Biochemist: The target is galectin from Anguilla: MISAEVKNMSFTPGKELWVKGVPHSNPQRFTIYVGQDDDHVAVVCDVRFNFGSSHNVIVLNSRTGGVWSEEVRDAHFSFQPGQEFEVTITFSNNRFYINLHDGHMLEFPDRLDGQSRNKIWVEGDATIHGISLR

The starting nanobody is: QLQLVESGGGLVQAGGSMRLSCAASGFITGYDMGWHRQAPGKQRELVAKIIDGRTDYDDSVKGRFTISRDNTKNTVYLQMNSLKVEDTAVYYCAAKDYFPVRGPTYWGQGTQVTVSS

Predicted structure:
């Protein structure tokens, strides 16, 4: 179930994509997607509290032609159930920079070679309070 | 499209062992991988799955079958021990996108397992 979605945005270098929300009280995971459509996702930020064998980890990936690529995992985890978070995503030098509320930054390469990044959507165990392109 | 090819099936006597393999055409780390089976005249049923390293089994095979994967080879295995005649079926590999609100399930062509008494 999609919790929030913004379409037809112009996410270009120098812009900030800002997301604010609150994880549910007993969450398994929530996922922030930036891309074009379900088959072409430039970056997935999958915040896992408890999913499979993953506990308190962030998993990044991309999707091309409906097929996922190699995961990138980061064990730094500053999300807490019921506590508001802010995430800022920027793009420059063919890389995405995902800045967390506590100052930690994740880095992820652009694997889609400049394909459109006109949509952001969020699914899973978080309530989204705002999405803004600045 | 992710493509899946099963191998390792054949004829085995009851009490024996067999290992099935499922080779994927791409990275499997983004998918819930599983084995299903379909016996003659029956519906396809889940046998085992592996979700981000956590395994789950149908009660009929628990303790006898083991699912595993090798991400470097993009391959999933089903080790089948203490085989019973009731395990006779076509075994299908499945990959489900574990970003579950969007992904289809991909299926292999199946491999026949026949357990004789």
């Amino acid at each position: 179930m999609i919790s929030a979605e913004v379409k037809n945005m112009s996410f270009t270098p120098g812009k900030e994509l800002w997301v604010k929300g609150v994880p549910h009280s007993n969450p398994q995971r929530f996922t922030i997607y930036v891309g074009q459509d379900d088959d072409h996702v430039a970056v997935v930020c999958d915040v896992r509290f408890n999913f499979g064998s993953s506990h308190n980890v962030i998993v990044l990936n991309s999707r091309t032609g409906g097929v996922w690529s190699e995961e990138v995992r980061d064990a730094h985890f500053s999300f807490q159930p019921g506590q508001e978070f802010e995430v800022t995503i920027t793009f420059s030098n063919n890389r995405f920079y995902i800045n967390l509320h506590d100052g930690h930054m994740l880095e992820f390469p652009d694997r889609l070679d400049g394909q459109s990044r006109n949509k952001i959507w969020v699914e899973g165990d978080a309530t989204i309070h705002g999405i803004s392109l600045r | 499209q992710l493509q899946l090819v099963e191998s390792g099936g054949g004829l085995v006597q009851a009490g024996g062992s067999m290992r099935l393999s499922c080779a994927a055409s791409g990275f499997i780390t983004g998918y819930d991988m599983g084995w299903h089976r379909q016996a003659p005249g029956k519906q396809r049923e889940l046998v085992a799955k592996i979700i981000d390293g956590r395994t789950d089994y149908d009660d009929s095979v628990k303790g006898r079958f083991t699912i595993s994967r090798d991400n470097t080879k993009n391959t999933v295995y089903l080790q089948m021990n203490s085989l019973k005649v009731e395990d006779t079926a076509v075994y299908y590999c499945a990959a489900k996108d574990y970003f579950p609100v969007r992904g289809p399930t991909y299926w292999g062509q199946g491999t026949q397992v026949t357990v004789s008494s």

Structural biologist: All the structures and binding outcomes here are computed predictions, and none is an experimental measurement.

Biochemist: Suppose G30R, numbering sequentially along each chain, goes into the binder. What happens to its binding?

Structural biologist: It is predicted to weaken greatly. G30, in the CDR1 loop, only grazes the target's W68 and E71. With arginine there, the binder has no reliable placement, so I can only infer that this long, charged side chain fits the site poorly.

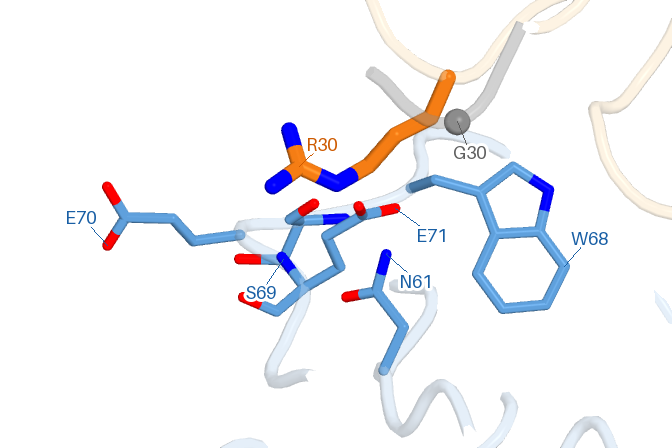
G30R is shown near target N61, W68, S69, E70 and E71, with the old side chain gray, the new one orange and target residues blue. Here and below, any dashes link polar atoms that lie close in one sampled model; a bond that most other predictions lack is treated as absent in the text.

Biochemist: Is the F99K mutant preferred over the starting design for engaging the target?

Structural biologist: No, the starting design is predicted to bind better. F99, in CDR3, rests against the target's V44, D46 and W68, while the mutant's position is uncertain. Lysine could in principle pair with D46, but probably cannot replace a broad, nonpolar ring against valine and tryptophan.

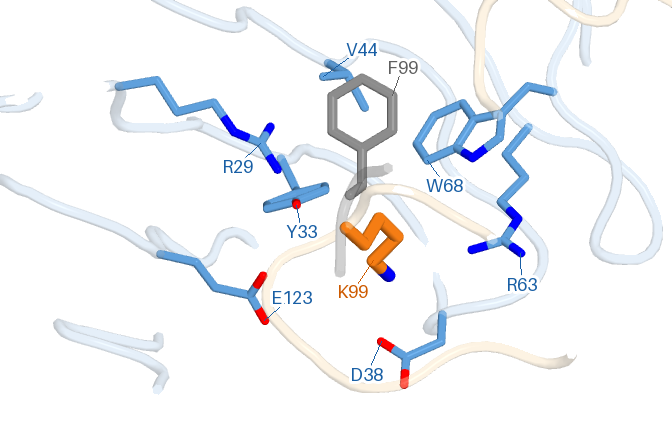
F99K is shown with target R29, Y33, D38, V44, R63, W68 and E123.

Biochemist: If we introduce D52Y, should we expect the binder to improve?

Structural biologist: No, expect a steep decline. D52, in CDR2, forms salt bridges with the target's R48 and R73 and hydrogen bonds with its loop residues S53 and S54. No convincing complex emerges with tyrosine, which is neutral and much larger, so it presumably disrupts that network.

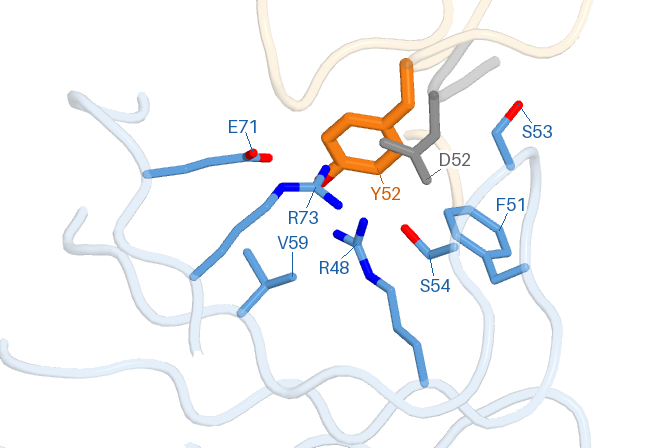
The D52Y mutant is laid onto the earlier design's pose, beside target R48, F51, S53, S54 and R73.

Biochemist: What happens to binding if we go with R102Y+Y106F?

Structural biologist: Predicted binding gets weaker. In CDR3, R102 makes a salt bridge with target D38, and Y106 hydrogen-bonds to the backbone of target G66. The substitutions remove a charge and a hydroxyl, respectively. Either loss could matter, but they come together and the mutant's placement is unreliable, so I cannot separate them.

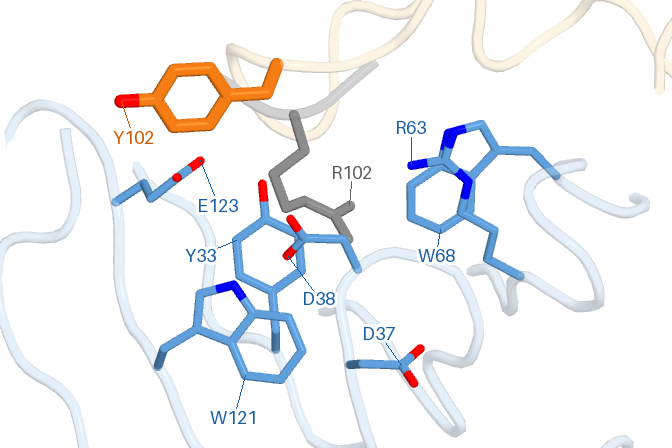
R102Y is shown with target Y33, D38, R63, W68 and W121.

Biochemist: Does the D97G mutant bind less well than the best design so far?

Structural biologist: Yes, less well in the prediction. D97, in CDR3, forms a salt bridge with target R63, and both touches and hydrogen-bonds to target W68. Glycine has no side chain for those jobs and may also loosen the loop. The mutant settles into no clear binding arrangement.

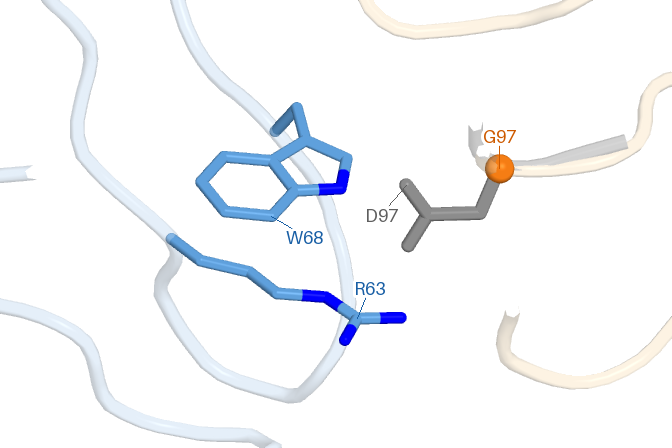
D97G is shown beside target R63 and W68.

Biochemist: Suppose we put in D52L+F99V. How does binding respond?

Structural biologist: It is expected to weaken sharply, and the resulting complex is too uncertain to interpret. Leucine lacks the charge that D52 offers the target's R48 and R73, while valine has less reach than F99 toward the target's V44 and W68. Both may contribute, in unknown proportions.

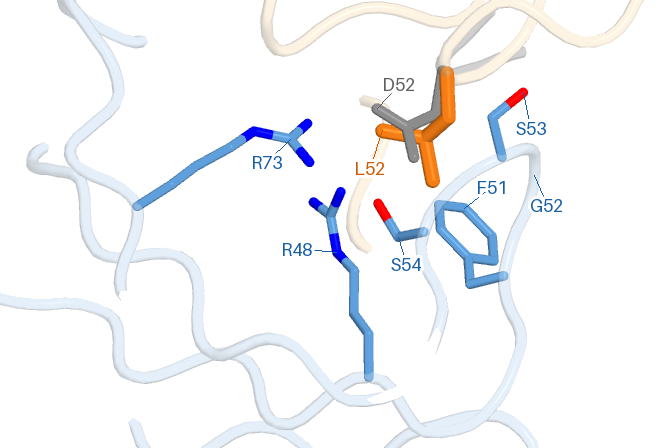
D52L is shown with the mutant laid onto the earlier design's pose, near target R48, F51, G52, S53, S54 and R73.

Biochemist: Would G30Y be a better choice than the best design so far?

Structural biologist: No, the starting design is predicted to bind far better. Glycine's faint contact with target W68 and E71 gives way to a complex with no dependable geometry. A bulky, rigid ring may be hard to accommodate there.

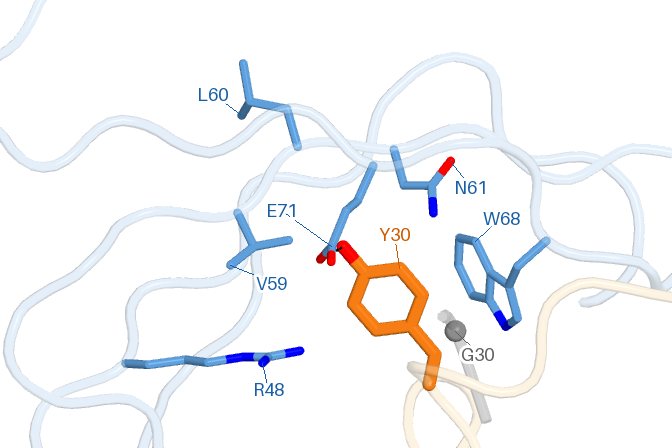
G30Y is shown among target R48, V59, L60, N61, W68 and E71.

Biochemist: If we introduce R54S, should we expect an improvement?

Structural biologist: Yes, improvement is expected. The binder's R54, in CDR2, lies against target G52, and its backbone hydrogen-bonds to target S53. Serine keeps only the G52 contact, so the contacts do not explain the gain. R54S is carried forward in the best design so far.

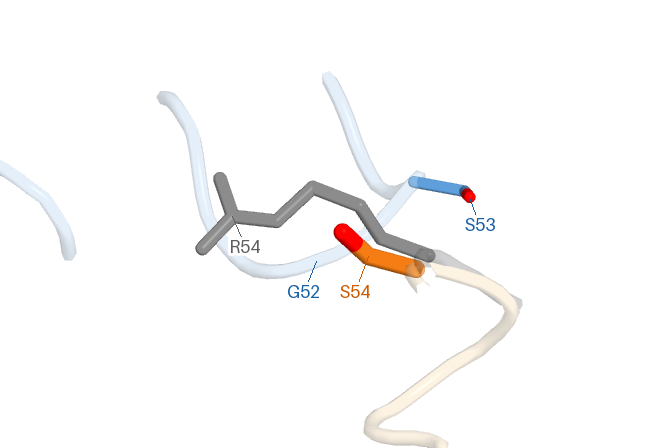
R54S is shown beside target G52 and S53.

Biochemist: What happens if we add G30N+Y98I?

Structural biologist: Predicted binding improves, and both substitutions are carried forward. N30 rests against target W68, which glycine only brushed. In CDR3, I98 keeps tyrosine's backbone hydrogen bond to target R29 and its contact with target F51, but gives up the hydrogen bond to target R48.

Elsewhere, the backbone of binder G53 gains a hydrogen bond to target S53, while binder Y31 and Y106 lose theirs to the target backbone at W68 and G66. Better packing may outweigh the losses, but neither substitution can take the credit alone.

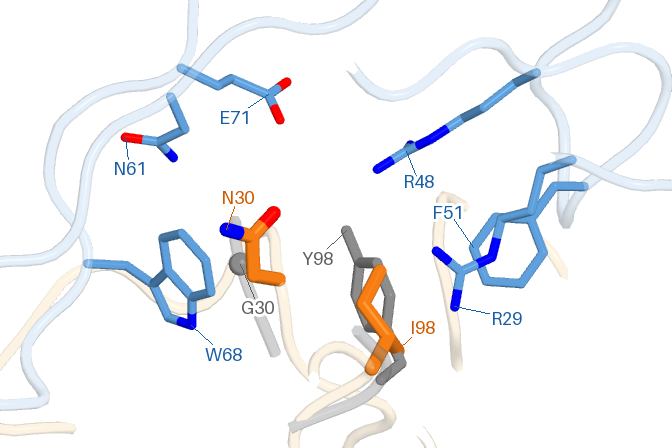
G30N+Y98I is shown with target R29, R48, F51, N61, W68 and E71.

Biochemist: Does the N30M mutant bind less well than that design?

Structural biologist: No, it is predicted to bind better, and it becomes the best design so far. Methionine keeps the contact with target W68 and also reaches target N61. Binder T29 gains a hydrogen bond to target E71, though the backbone of binder F99 loses one to target R63. A flexible, uncharged side chain plausibly fills space here that suits neither arginine's charge nor tyrosine's ring.

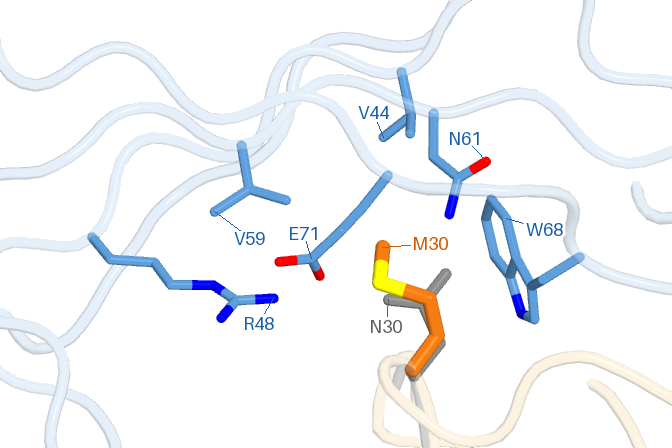
N30M is shown among target V44, R48, V59, N61, W68 and E71.

Biochemist: Suppose D97G goes into this newer design. What happens to its binding?

Structural biologist: It is predicted to weaken, so D97 stays. Aspartate's salt bridge to target R63 and hydrogen bond to target W68 disappear, and glycine makes no consistent contact in return. Binder G53 also loses its bond to target S53. A decline in both backgrounds suggests that the aspartate is an anchor.

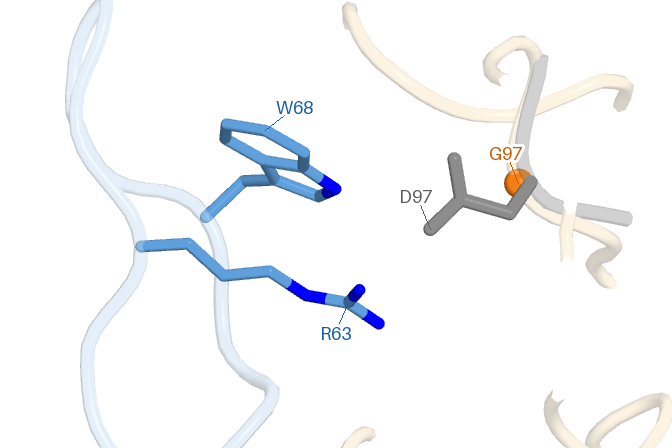
D97G is shown with target R63 and W68.

Biochemist: Is the I51L mutant preferred over the best design so far?

Structural biologist: No, neither is predicted to bind better, and I51 stays. Either side chain at this CDR2 position sits against target F51, although binder D52 loses its own contact with that ring in the mutant. The similarly sized hydrophobic residues seem to do the same job.

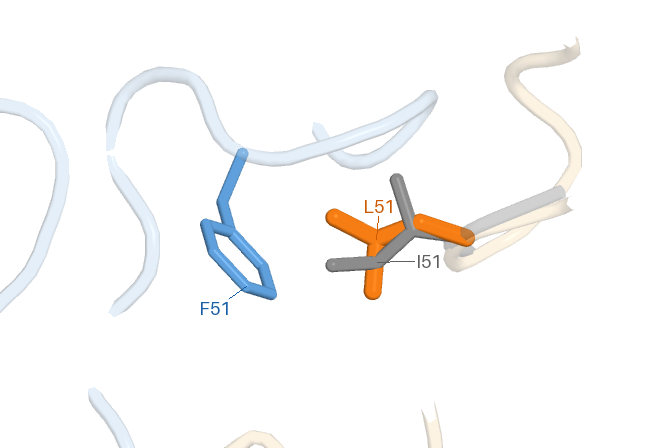
I51L is shown beside target F51.

Biochemist: If we introduce R102Y alone, should the binder improve?

Structural biologist: No, expect no meaningful change, so R102 stays. In this design it only skims the target's D38 and R63, leaving no salt bridge to lose. Tyrosine lies more fully against D38, while binder D52 loses contact with target F51 and binder G53 loses its bond to target S53. These shifts may roughly cancel.

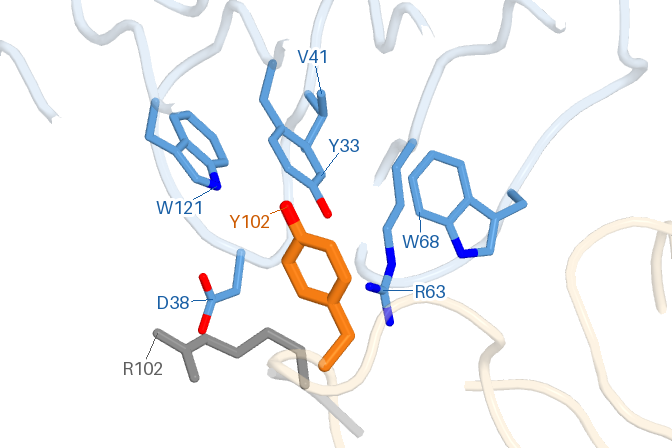
R102Y is shown with target Y33, D38, V41, R63, W68 and W121.

Biochemist: What happens to binding with T29V+R102Y?

Structural biologist: It gets weaker in the prediction, and neither substitution is kept. In CDR1, valine still touches target E71 but lacks threonine's hydroxyl for hydrogen bonding to it. Y102 now nestles among the target's Y33, D38, V41, R63, W68 and W121, hydrogen-bonding to W121, and binder D52 again loses target F51.

Since R102Y alone is about neutral, T29V is the likelier cause, although the tyrosine sits differently here. A broader contact surface does not guarantee better predicted binding.

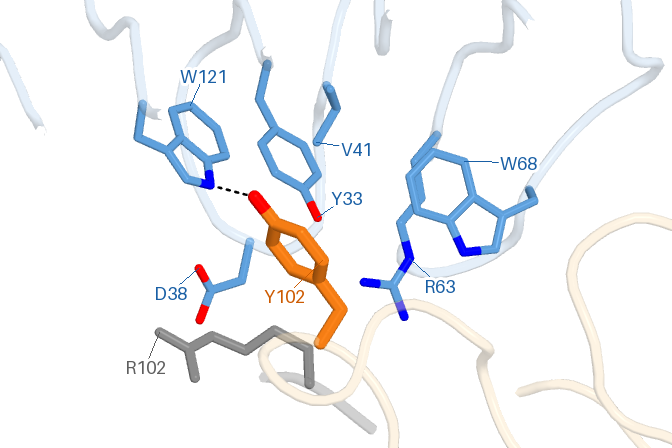
R102Y is shown among target Y33, D38, V41, R63, W68 and W121.

Biochemist: Does the V101I mutant bind less well than the best design so far?

Structural biologist: No, it is predicted to bind about as well, and V101 stays. This CDR3 valine hardly reaches the target's D38 and E123. Isoleucine makes firmer contact with E123, while binder D52 loses target F51. Extra hydrocarbon against a charged residue probably offers little.

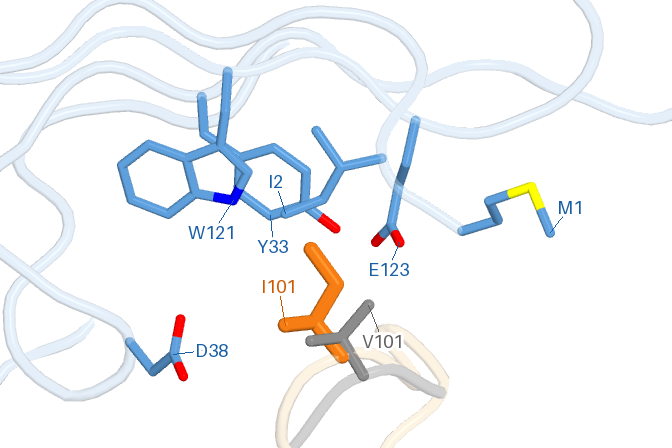
V101I is shown near target M1, I2, Y33, D38, W121 and E123.

Biochemist: Suppose T29R is introduced. What does that do to binding?

Structural biologist: It is predicted to weaken greatly, so T29 stays. Arginine still touches target E71 and replaces threonine's hydrogen bond with a salt bridge, but it also brings positive charge close to target R73. Repulsion may outweigh the new pairing, particularly as R73 is a partner of binder D52.

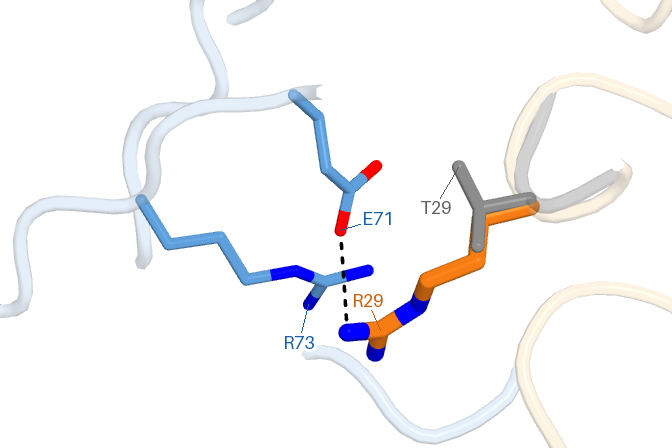
T29R is shown beside target E71 and R73.

Biochemist: Which design is best overall?

Structural biologist: The one carrying G30M+R54S+Y98I. It is predicted to bind far better than the start, with moderate confidence in its modelled interface.

Its sequence is: QLQLVESGGGLVQAGGSMRLSCAASGFITMYDMGWHRQAPGKQRELVAKIIDGSTDYDDSVKGRFTISRDNTKNTVYLQMNSLKVEDTAVYYCAAKDIFPVRGPTYWGQGTQVTVSS

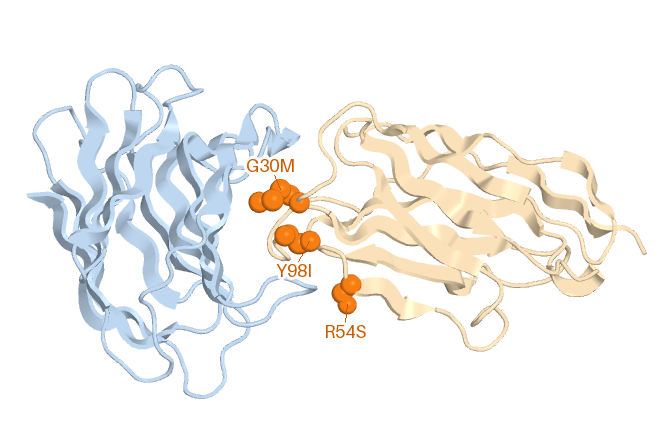
The whole final complex is shown with the target pale blue, the binder pale orange and the side chains that differ from the start as orange spheres.

Biochemist: So what does this target want from a binder?

Structural biologist: The predictions favor acidic anchors facing its arginines: binder D52 for target R48 and R73 and the neighboring S53 and S54, and binder D97 for target R63 and W68. They also favor packing around target W68 from binder M30, Y31 and F99, with the F99 ring extending to target T31, Y33, V44 and D46.

Target F51 is well served by hydrophobic side chains, with isoleucine or leucine at binder position 51 and isoleucine at 98, though Y98I is assessed only alongside G30N. Small polar residues are favored at binder position 29, where threonine hydrogen-bonds to target E71, and at 54, where serine meets target G52. Binder positions 101 and 102 look more tolerant.

The predictions argue against removing either aspartate, replacing F99 with lysine, or putting arginine or tyrosine at position 30. At binder position 29, they favor keeping the hydroxyl and avoiding a positive charge that comes near target R73.